User: How can a nanobody grip a helical surface where greasy side chains and exposed glycine backbone lie beside acidic residues? The target is pyrroline-5-carboxylate reductase from Campylobacterales.

Target sequence: MPNLAASVGASMTTLTGDENYKAEAQELLGAIGKTRWLSSEKEIDIATGLAGSGPAYLSLIAEALTDGAVKQGLKRDDAMAIMRGLFGGFGELIQDIHPALLKDGVMSPGGTTAAGYGALEDGNVRSSCMSAIEKAYKRATEL

Starting nanobody: DVQLQASGGGSVQAGGSLRLSCVASQNINIFYFMGWYRQVPGSQRERVALISEVKAFYAGSVEGRFTISRDNAKNSIYLQMNNLKPEDSAVYYCRAFGWGSYWGQGTQVTVSS

Folding the sequences together gives this model.
Amino acid sequence: MPNLAASVGASMTTLTGDENYKAEAQELLGAIGKTRWLSSEKEIDIATGLAGSGPAYLSLIAEALTDGAVKQGLKRDDAMAIMRGLFGGFGELIQDIHPALLKDGVMSPGGTTAAGYGALEDGNVRSSCMSAIEKAYKRATEL
Amino acid sequence: DVQLQASGGGSVQAGGSLRLSCVASQNINIFYFMGWYRQVPGSQRERVALISEVKAFYAGSVEGRFTISRDNAKNSIYLQMNNLKPEDSAVYYCRAFGWGSYWGQGTQVTVSS
């Protein structure tokens, strides 16, 4: 049974259902954006939680980075403009470069990136993101 | 306002070499990545090479033949293109990622068989 979600731009649509209709469904939806075929309802629930709830997680990060820059003395309008440029550029870069390689590519020895990234690691950002996906999935199975 | 000026394109026989240059109007240390993209008529622009202060990335089709480099003192990046093939023919664009995303004007590369 297909659950469909579309996004603006290089949209990603997740699909599942009867394998007999897979090629027809992908051809139709491919005209709108990229598609992915998932083999189970569980996988669809997980992917929907990632794509459907992900904008909220990213908004939290965008706001927090903006507030961090303001705390260091940047005017909020300037911080917002820089943050928006950052998200736009990053979105393009991750289309064909692995996130780990992008991270390593900006982290010089003993530099400012390493210091800031270390603070995020101390704050358990990785486990928090993994937990957010797990809790969103579990909530989806209760509805 | 950030301006990127690309140069060095031209015509060359297959197997030849060209060197592209891109000069920025500002100190390039404000960009976390700069690079080269190329476009063949009727296609989207594709990443050819990308460089930071730490690392370079290459499209698989050019790895081992092209080398991107950076000169902070001259506010420039370069693309050394060796062993050129007809399929490398395209308009090449300089690009920078920083506070915003910026493009230079294209420079044509034409490789004859």
């Amino acid at each position: 049974m297909p659950n469909l979600a579309a996004s603006v731009g290089a949209s990603m649509t997740t699909l599942t259902g009867d394998e007999n209709y897979k090629a027809e469904a992908q051809e139709l939806l491919g005209a709108i954006g990229k598609t992915r075929w998932l083999s189970s309802e569980k996988e669809i629930d997980i992917a929907t939680g990632l794509a459907g709830s992900g904008p909220a997680y990213l908004s939290l990060i965008a706001e927090a980075l903006t507030d961090g820059a303001v705390k260091q003395g940047l005017k909020r309008d300037d911080a917002m403009a820089i943050m928006r440029g950052l998200f736009g550029g990053f979105g393009e870069l991750i289309q064909d470069i692995h996130p780990a390689l992008l991270k390593d590519g900006v982290m010089s020895p003993g530099g400012t990136t390493a210091a800031g990234y270390g603070a995020l690691e101390d704050g358990n950002v990785r486990s928090s993101c993994m937990s957010a996906i797990e809790k969103a999935y579990k909530r989806a199975t209760e509805l | 306002d950030v301006q990127l000026q690309a140069s060095g394109g031209g015509s060359v026989q297959a197997g030849g070499s060209l060197r592209l240059s891109c000069v920025a109007s500002q100190n390039i240390n404000i960009f976390y990545f700069m690079g080269w993209y190329r476009q063949v008529p009727g296609s989207q622009r594709e990443r050819v090479a990308l460089i930071s202060e730490v690392k370079a990335f290459y499209a698989g089709s050019v790895e081992g033949r092209f080398t991107i480099s950076r000169d902070n003192a001259k506010n420039s990046i370069y693309l050394q293109m060796n062993n050129l093939k007809p399929e490398d023919s395209a308009v090449y664009y300089c690009r920078a990622f920083g506070w915003g995303s910026y493009w230079g004007q294209g420079t044509q590369v034409t490789v004859s068989s």

Expert: It has to cover nonpolar surface without burying unpaired charges. All structures and outcomes here are computed predictions, not laboratory measurements. Numbering is sequential along each chain, not an antibody scheme. Each mutant is made from and compared with the baseline, the best design so far.

User: What does S52D do in the binder's CDR2?

Expert: S52 hydrogen-bonds to the backbone of target G105. With aspartate, predicted affinity falls sharply, and no reliable binding arrangement emerges. A carboxylate probably suits this spot poorly because, unlike a hydroxyl, it cannot donate a hydrogen bond.

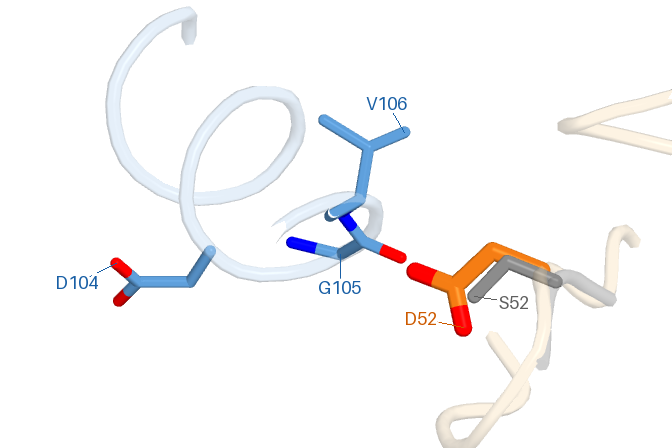
S52D, overlaid on the baseline's pose near target D104, G105 and V106, with the old side chain gray, the new one orange and target residues blue. In every panel, a dashed line is a polar contact in that particular model; the description keeps to bonds found in a majority of the models.

User: And L50I with R95G?

Expert: L50 in CDR2 grazes target L93 and I97, while R95 in CDR3 forms a salt bridge with target E92. This mutant is predicted to bind worse. I50 rests against target I97, but glycine cannot replace the salt bridge, a plausible cost that the pairing leaves unconfirmed.

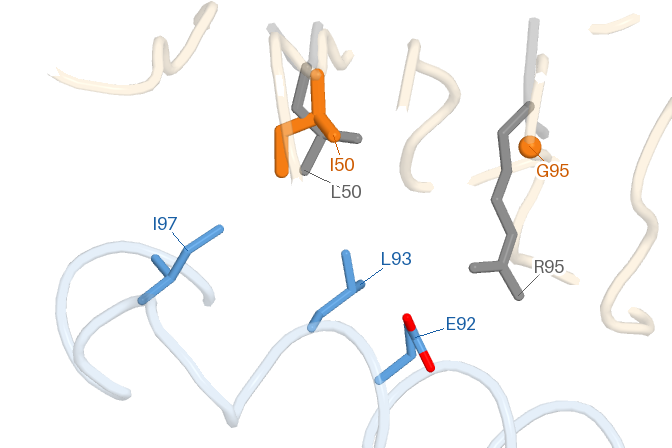
L50I and R95G beside target E92, L93 and I97.

User: What about K55I with W99L?

Expert: K55 in CDR2 brushes target L101 and G105, and W99 in CDR3 leans on target I82. Predicted affinity falls. I55 meets target D104 and G105, and L99 reaches target I82, G85 and L86. Target D96 trades its salt bridge with binder R47 for a hydrogen bond with binder Y37. These contacts do not clearly explain the decline.

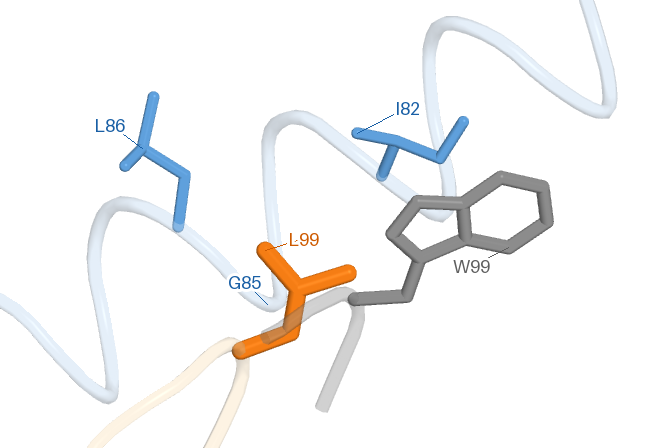
W99L beside target I82, G85 and L86.

User: How do Y32W and F57E fare together?

Expert: Y32 in CDR1 contacts target L86, while F57 in CDR2 covers target I97 and L101. The pair is predicted to bind worse. W32 spreads over target L86, G89, L93 and V106, but E57 keeps only target L101. Lost nonpolar cover may offset the larger ring's reach.

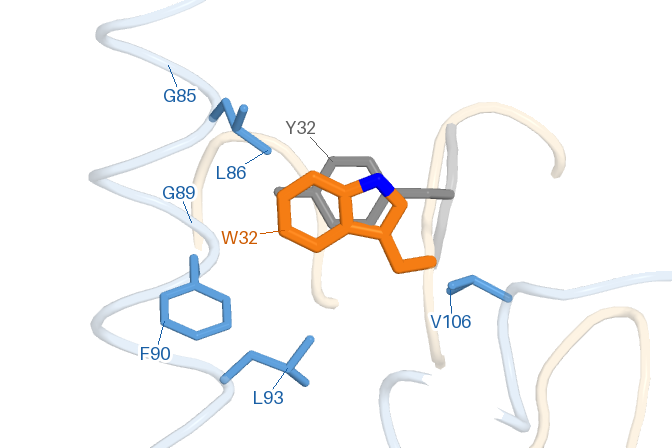
Y32W among target L86, G89, L93 and V106.

User: And Y32L with F57N?

Expert: These replace the same rings, on target L86 and on target I97 and L101. Predicted affinity falls steeply, with no dependable placement of the binder. Removing both aromatics may leave too little surface to hold it.

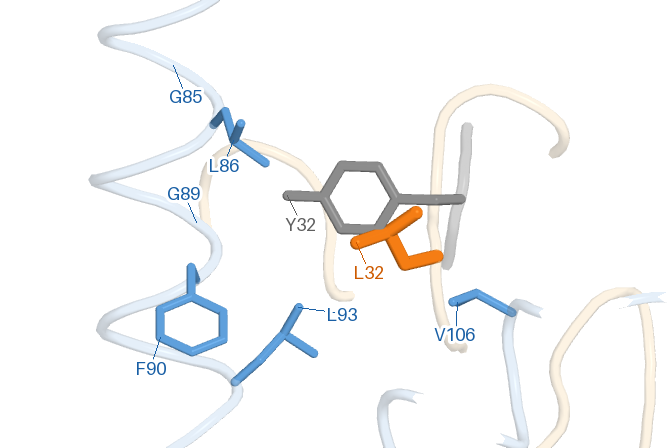
Y32L near target L86, G89, L93 and V106.

User: What if Y32W, F57E and W99L are combined?

Expert: The old aromatics touch target L86, I97 and L101, and I82, respectively. Predicted affinity rises, and this becomes the baseline. W32 spans target L86, G89, F90, L93 and V106, L99 lies along target I82, G85 and L86, and E57 makes only faint contact.

W99L alone separates this from the Y32W and F57E mutant, so leucine helps in this setting, perhaps by fitting closer to the helix. Its earlier pairing with K55I shows that context matters.

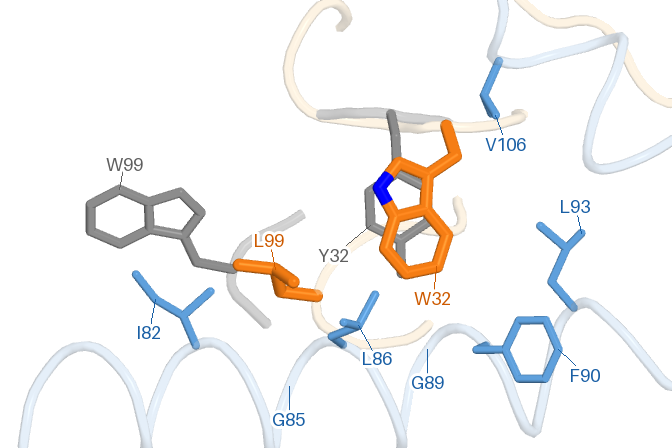
Y32W and W99L along target I82, G85, L86, G89, F90, L93 and V106.

User: What happens with W32F, K55I and F97Y?

Expert: W32 covers that broad patch, K55 now contacts target D104 and G105, and F97 in CDR3 lies against target E92 and L93. The mutant is predicted to bind worse. Y97 hydrogen-bonds to target D96 and I55 meets target L101 and G105, but F32 retains only target L93 and V106. The smaller ring is a likely contributor.

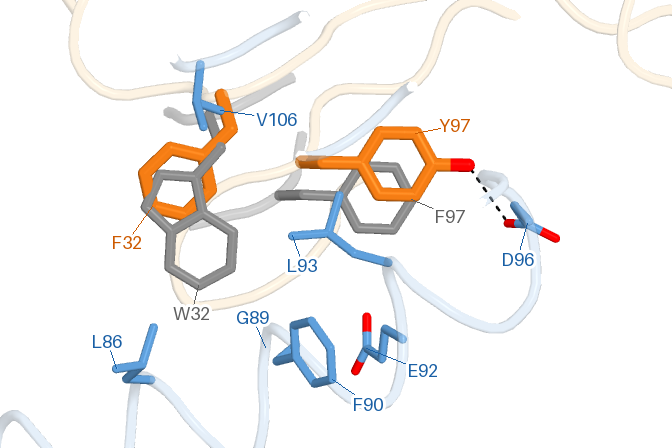
W32F and F97Y near target L86, E92, L93, D96 and V106.

User: And F97G alone?

Expert: This removes the ring from target E92 and L93. Predicted affinity is essentially unchanged, and the baseline stays. G97 only skims target L93. Binder R95 loses its salt bridge to target E92 while binder R47 gains one to target D96, so rearrangement may compensate for the missing ring.

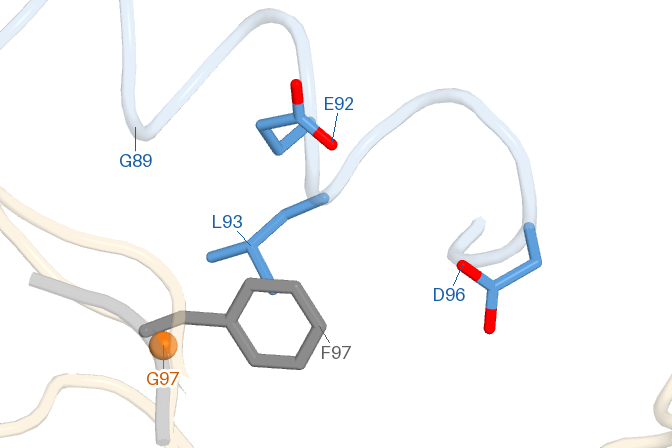
F97G beside target G89, E92, L93 and D96.

User: What about V54R with S101Y?

Expert: V54 in CDR2 sits against target G105 and S108, and S101 in CDR3 against target E92. Predicted affinity falls. Y101 reaches target G88 and E92, but R54 keeps only target S108, and binder W32 loses target V106. The bulkier side chains may disturb a close fit.

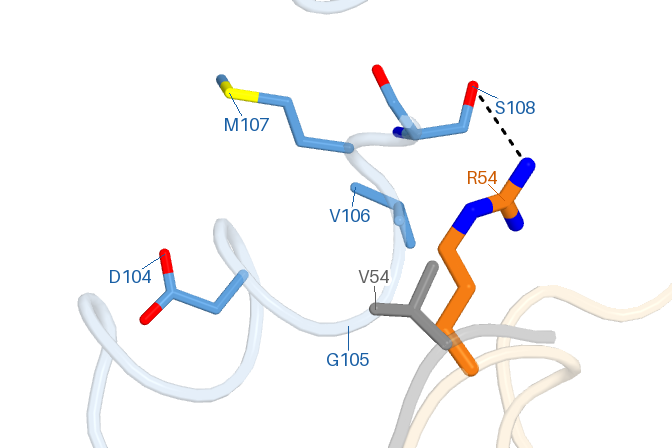
V54R beside target D104 through S108.

User: How about W32S with L99M?

Expert: W32 covers the patch around target L86 and L93, and L99 contacts target I82, G85 and L86. This mutant is predicted to bind far worse. S32 merely grazes target V106, and M99 holds only target I82. Much of the helix loses its nonpolar cover, the probable cause, though the replacements' shares cannot be separated.

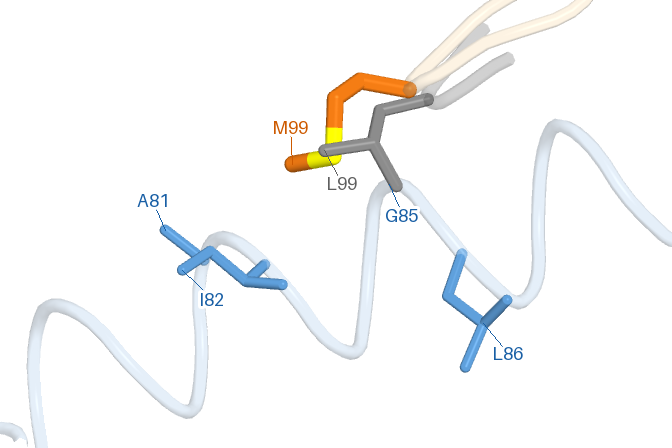
L99M near target A81, I82, G85 and L86.

User: And K55R with G98Y?

Expert: K55 rests on target D104 and G105, while G98 in CDR3 brushes target G85 and G89. Predicted affinity rises, and both replacements enter the baseline. R55 adds target L101, whereas Y98 stays at the fringe. The added packing may help, but so might an effect of tyrosine on loop shape.

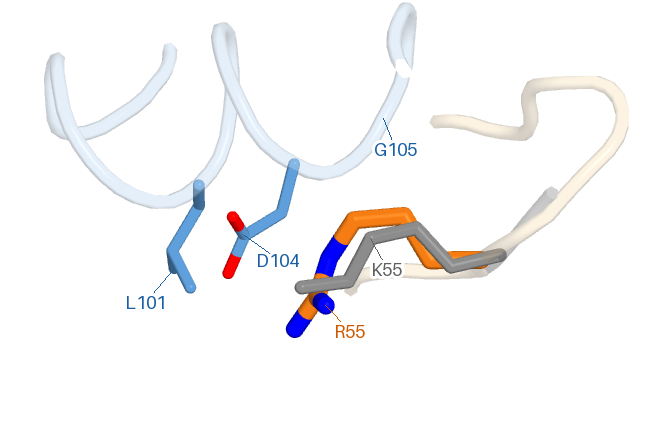
K55R beside target L101, D104 and G105.

User: What does G100S do?

Expert: G100 in CDR3 makes only glancing contact with target G85, G89 and E92. Predicted affinity falls sharply. S100 just brushes target E92, and although binder R55 gains a salt bridge with target D104, binder F33 loses target L93 and I97. Glycine may permit a backbone shape or close approach that positions the wider interface.

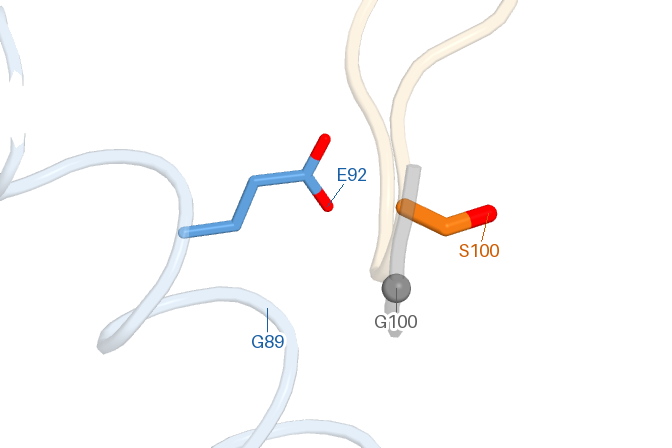
G100S near target G89 and E92.

User: And R55I?

Expert: R55 lies across target L101, D104 and G105. The mutant is predicted to bind better and becomes the baseline. I55 keeps target L101 and G105 without adding contacts, so a compact nonpolar side chain may simply cost less to bury. The earlier mutants with I55 carry other replacements that could mask or remove this benefit.

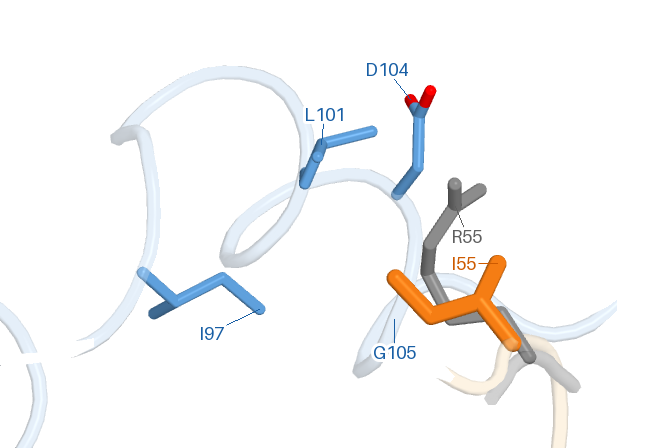
R55I among target I97, L101, D104 and G105.

User: What about L50F?

Expert: L50 now contacts target D96 and I97. With phenylalanine, predicted affinity falls. The ring keeps those neighbours and adds target L93, so the contacts offer no explanation, though crowding is possible.

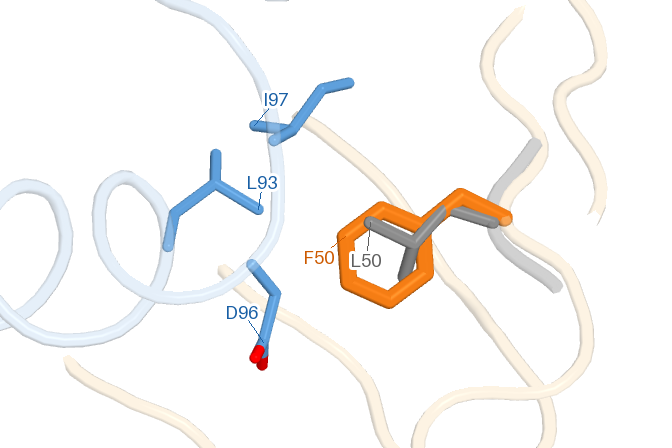
L50F beside target L93, D96 and I97.

User: How do F33R and F97M fare?

Expert: F33 in CDR1 nestles among target L93, I97, L102, G105 and V106, while F97 meets target E92 and L93. The pair is predicted to bind far worse, and its position on the target is uncertain. Since binder position 97 tolerates glycine in an earlier baseline, the likelier cause is the charge of R33 in a nonpolar pocket.

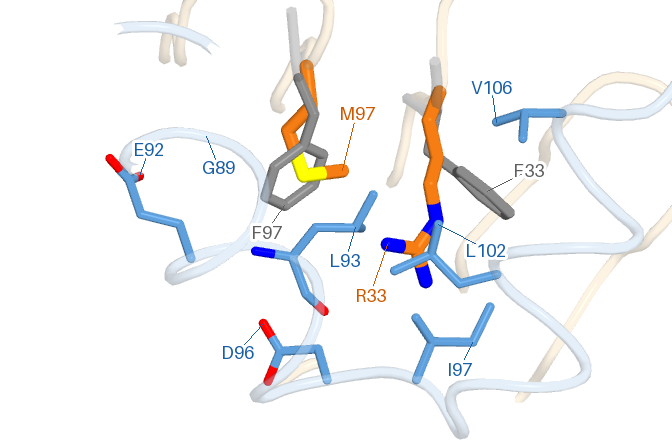
F33R and F97M, overlaid on the baseline's pose near target E92, L93, I97, L102 and V106.

User: And W32F, L50G and L99V?

Expert: In this baseline, W32 touches target L86, G89 and L93, L50 target D96 and I97, and L99 target G85 and L86. Predicted affinity falls steeply, leaving no trustworthy complex. Each replacement shrinks a side chain, so together they probably leave gaps.

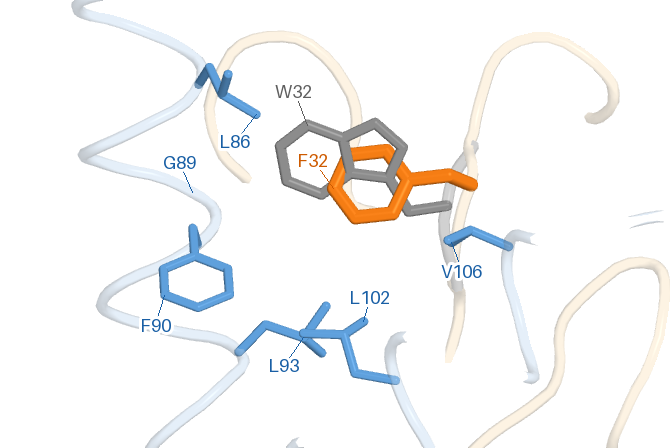
W32F near target L86, G89, F90, L93, L102 and V106.

User: What about W32Y, I55R and S101L?

Expert: W32 covers the same patch, I55 contacts target L101 and G105, and binder S101 hydrogen-bonds to target E92. The mutant is predicted to bind far worse, with no settled docking. Y32 and R55 each appear in earlier baselines, so the loss may reflect both reversions combined with removal of serine's hydroxyl.

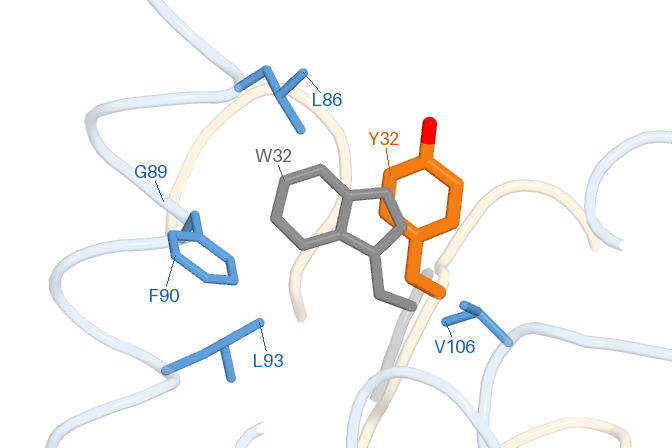
W32Y near target L86, G89, F90, L93 and V106.

User: And F33H, S52T and G100S?

Expert: F33 fills the pocket around target L93 and V106, S52 bonds to the backbone of target G105, and G100 skims target G85, G89 and E92. Predicted affinity falls greatly, and the binder cannot be reliably placed. G100S is already costly alone and may account for this, so the effects of histidine and threonine remain unresolved.

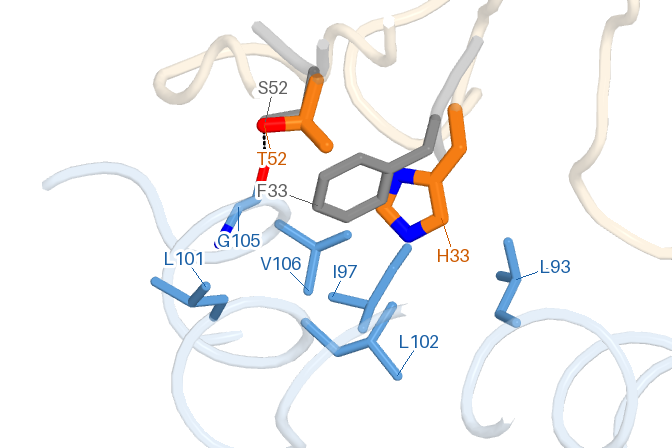
F33H and S52T near target L93, I97, L101, L102, G105 and V106.

User: Which design is best overall?

Expert: The baseline reached with R55I, which is predicted to bind far better than the start and has a confidently modelled interface. Relative to the start, it carries Y32W, K55I, F57E, G98Y and W99L.

Final sequence: DVQLQASGGGSVQAGGSLRLSCVASQNINIFWFMGWYRQVPGSQRERVALISEVIAEYAGSVEGRFTISRDNAKNSIYLQMNNLKPEDSAVYYCRAFYLGSYWGQGTQVTVSS

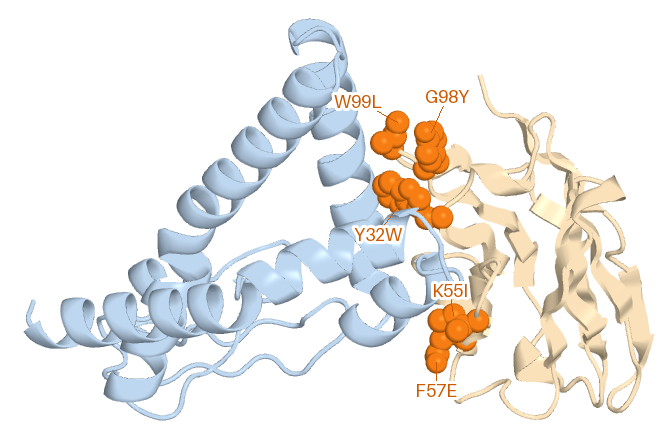
The final complex, with the target pale blue, the binder pale orange and side chains that differ from the start as orange spheres.

User: What does this target want from a binder?

Expert: The predictions favor closely fitted nonpolar cover: tryptophan at binder position 32 over target L86, G89 and L93, phenylalanine at 33 in the neighbouring pocket, leucine at 99 against target G85 and L86, and compact V54 and I55 around target G105.

Polar partners line that core. Binder S52 bonds to the backbone of target G105, while binder R95, S101 and framework residues Y37 and R47 engage the acidic edge formed by target E92 and D96. The ring of binder F97 appears dispensable, and the separate value of E57 and Y98 is unknown.

The predictions also favor keeping glycine at binder position 100 and leucine over phenylalanine at 50. They argue against aspartate at 52 and, less directly because the replacements come in groups, against a charge at 33, a smaller side chain at 32, or removing the partners of target E92.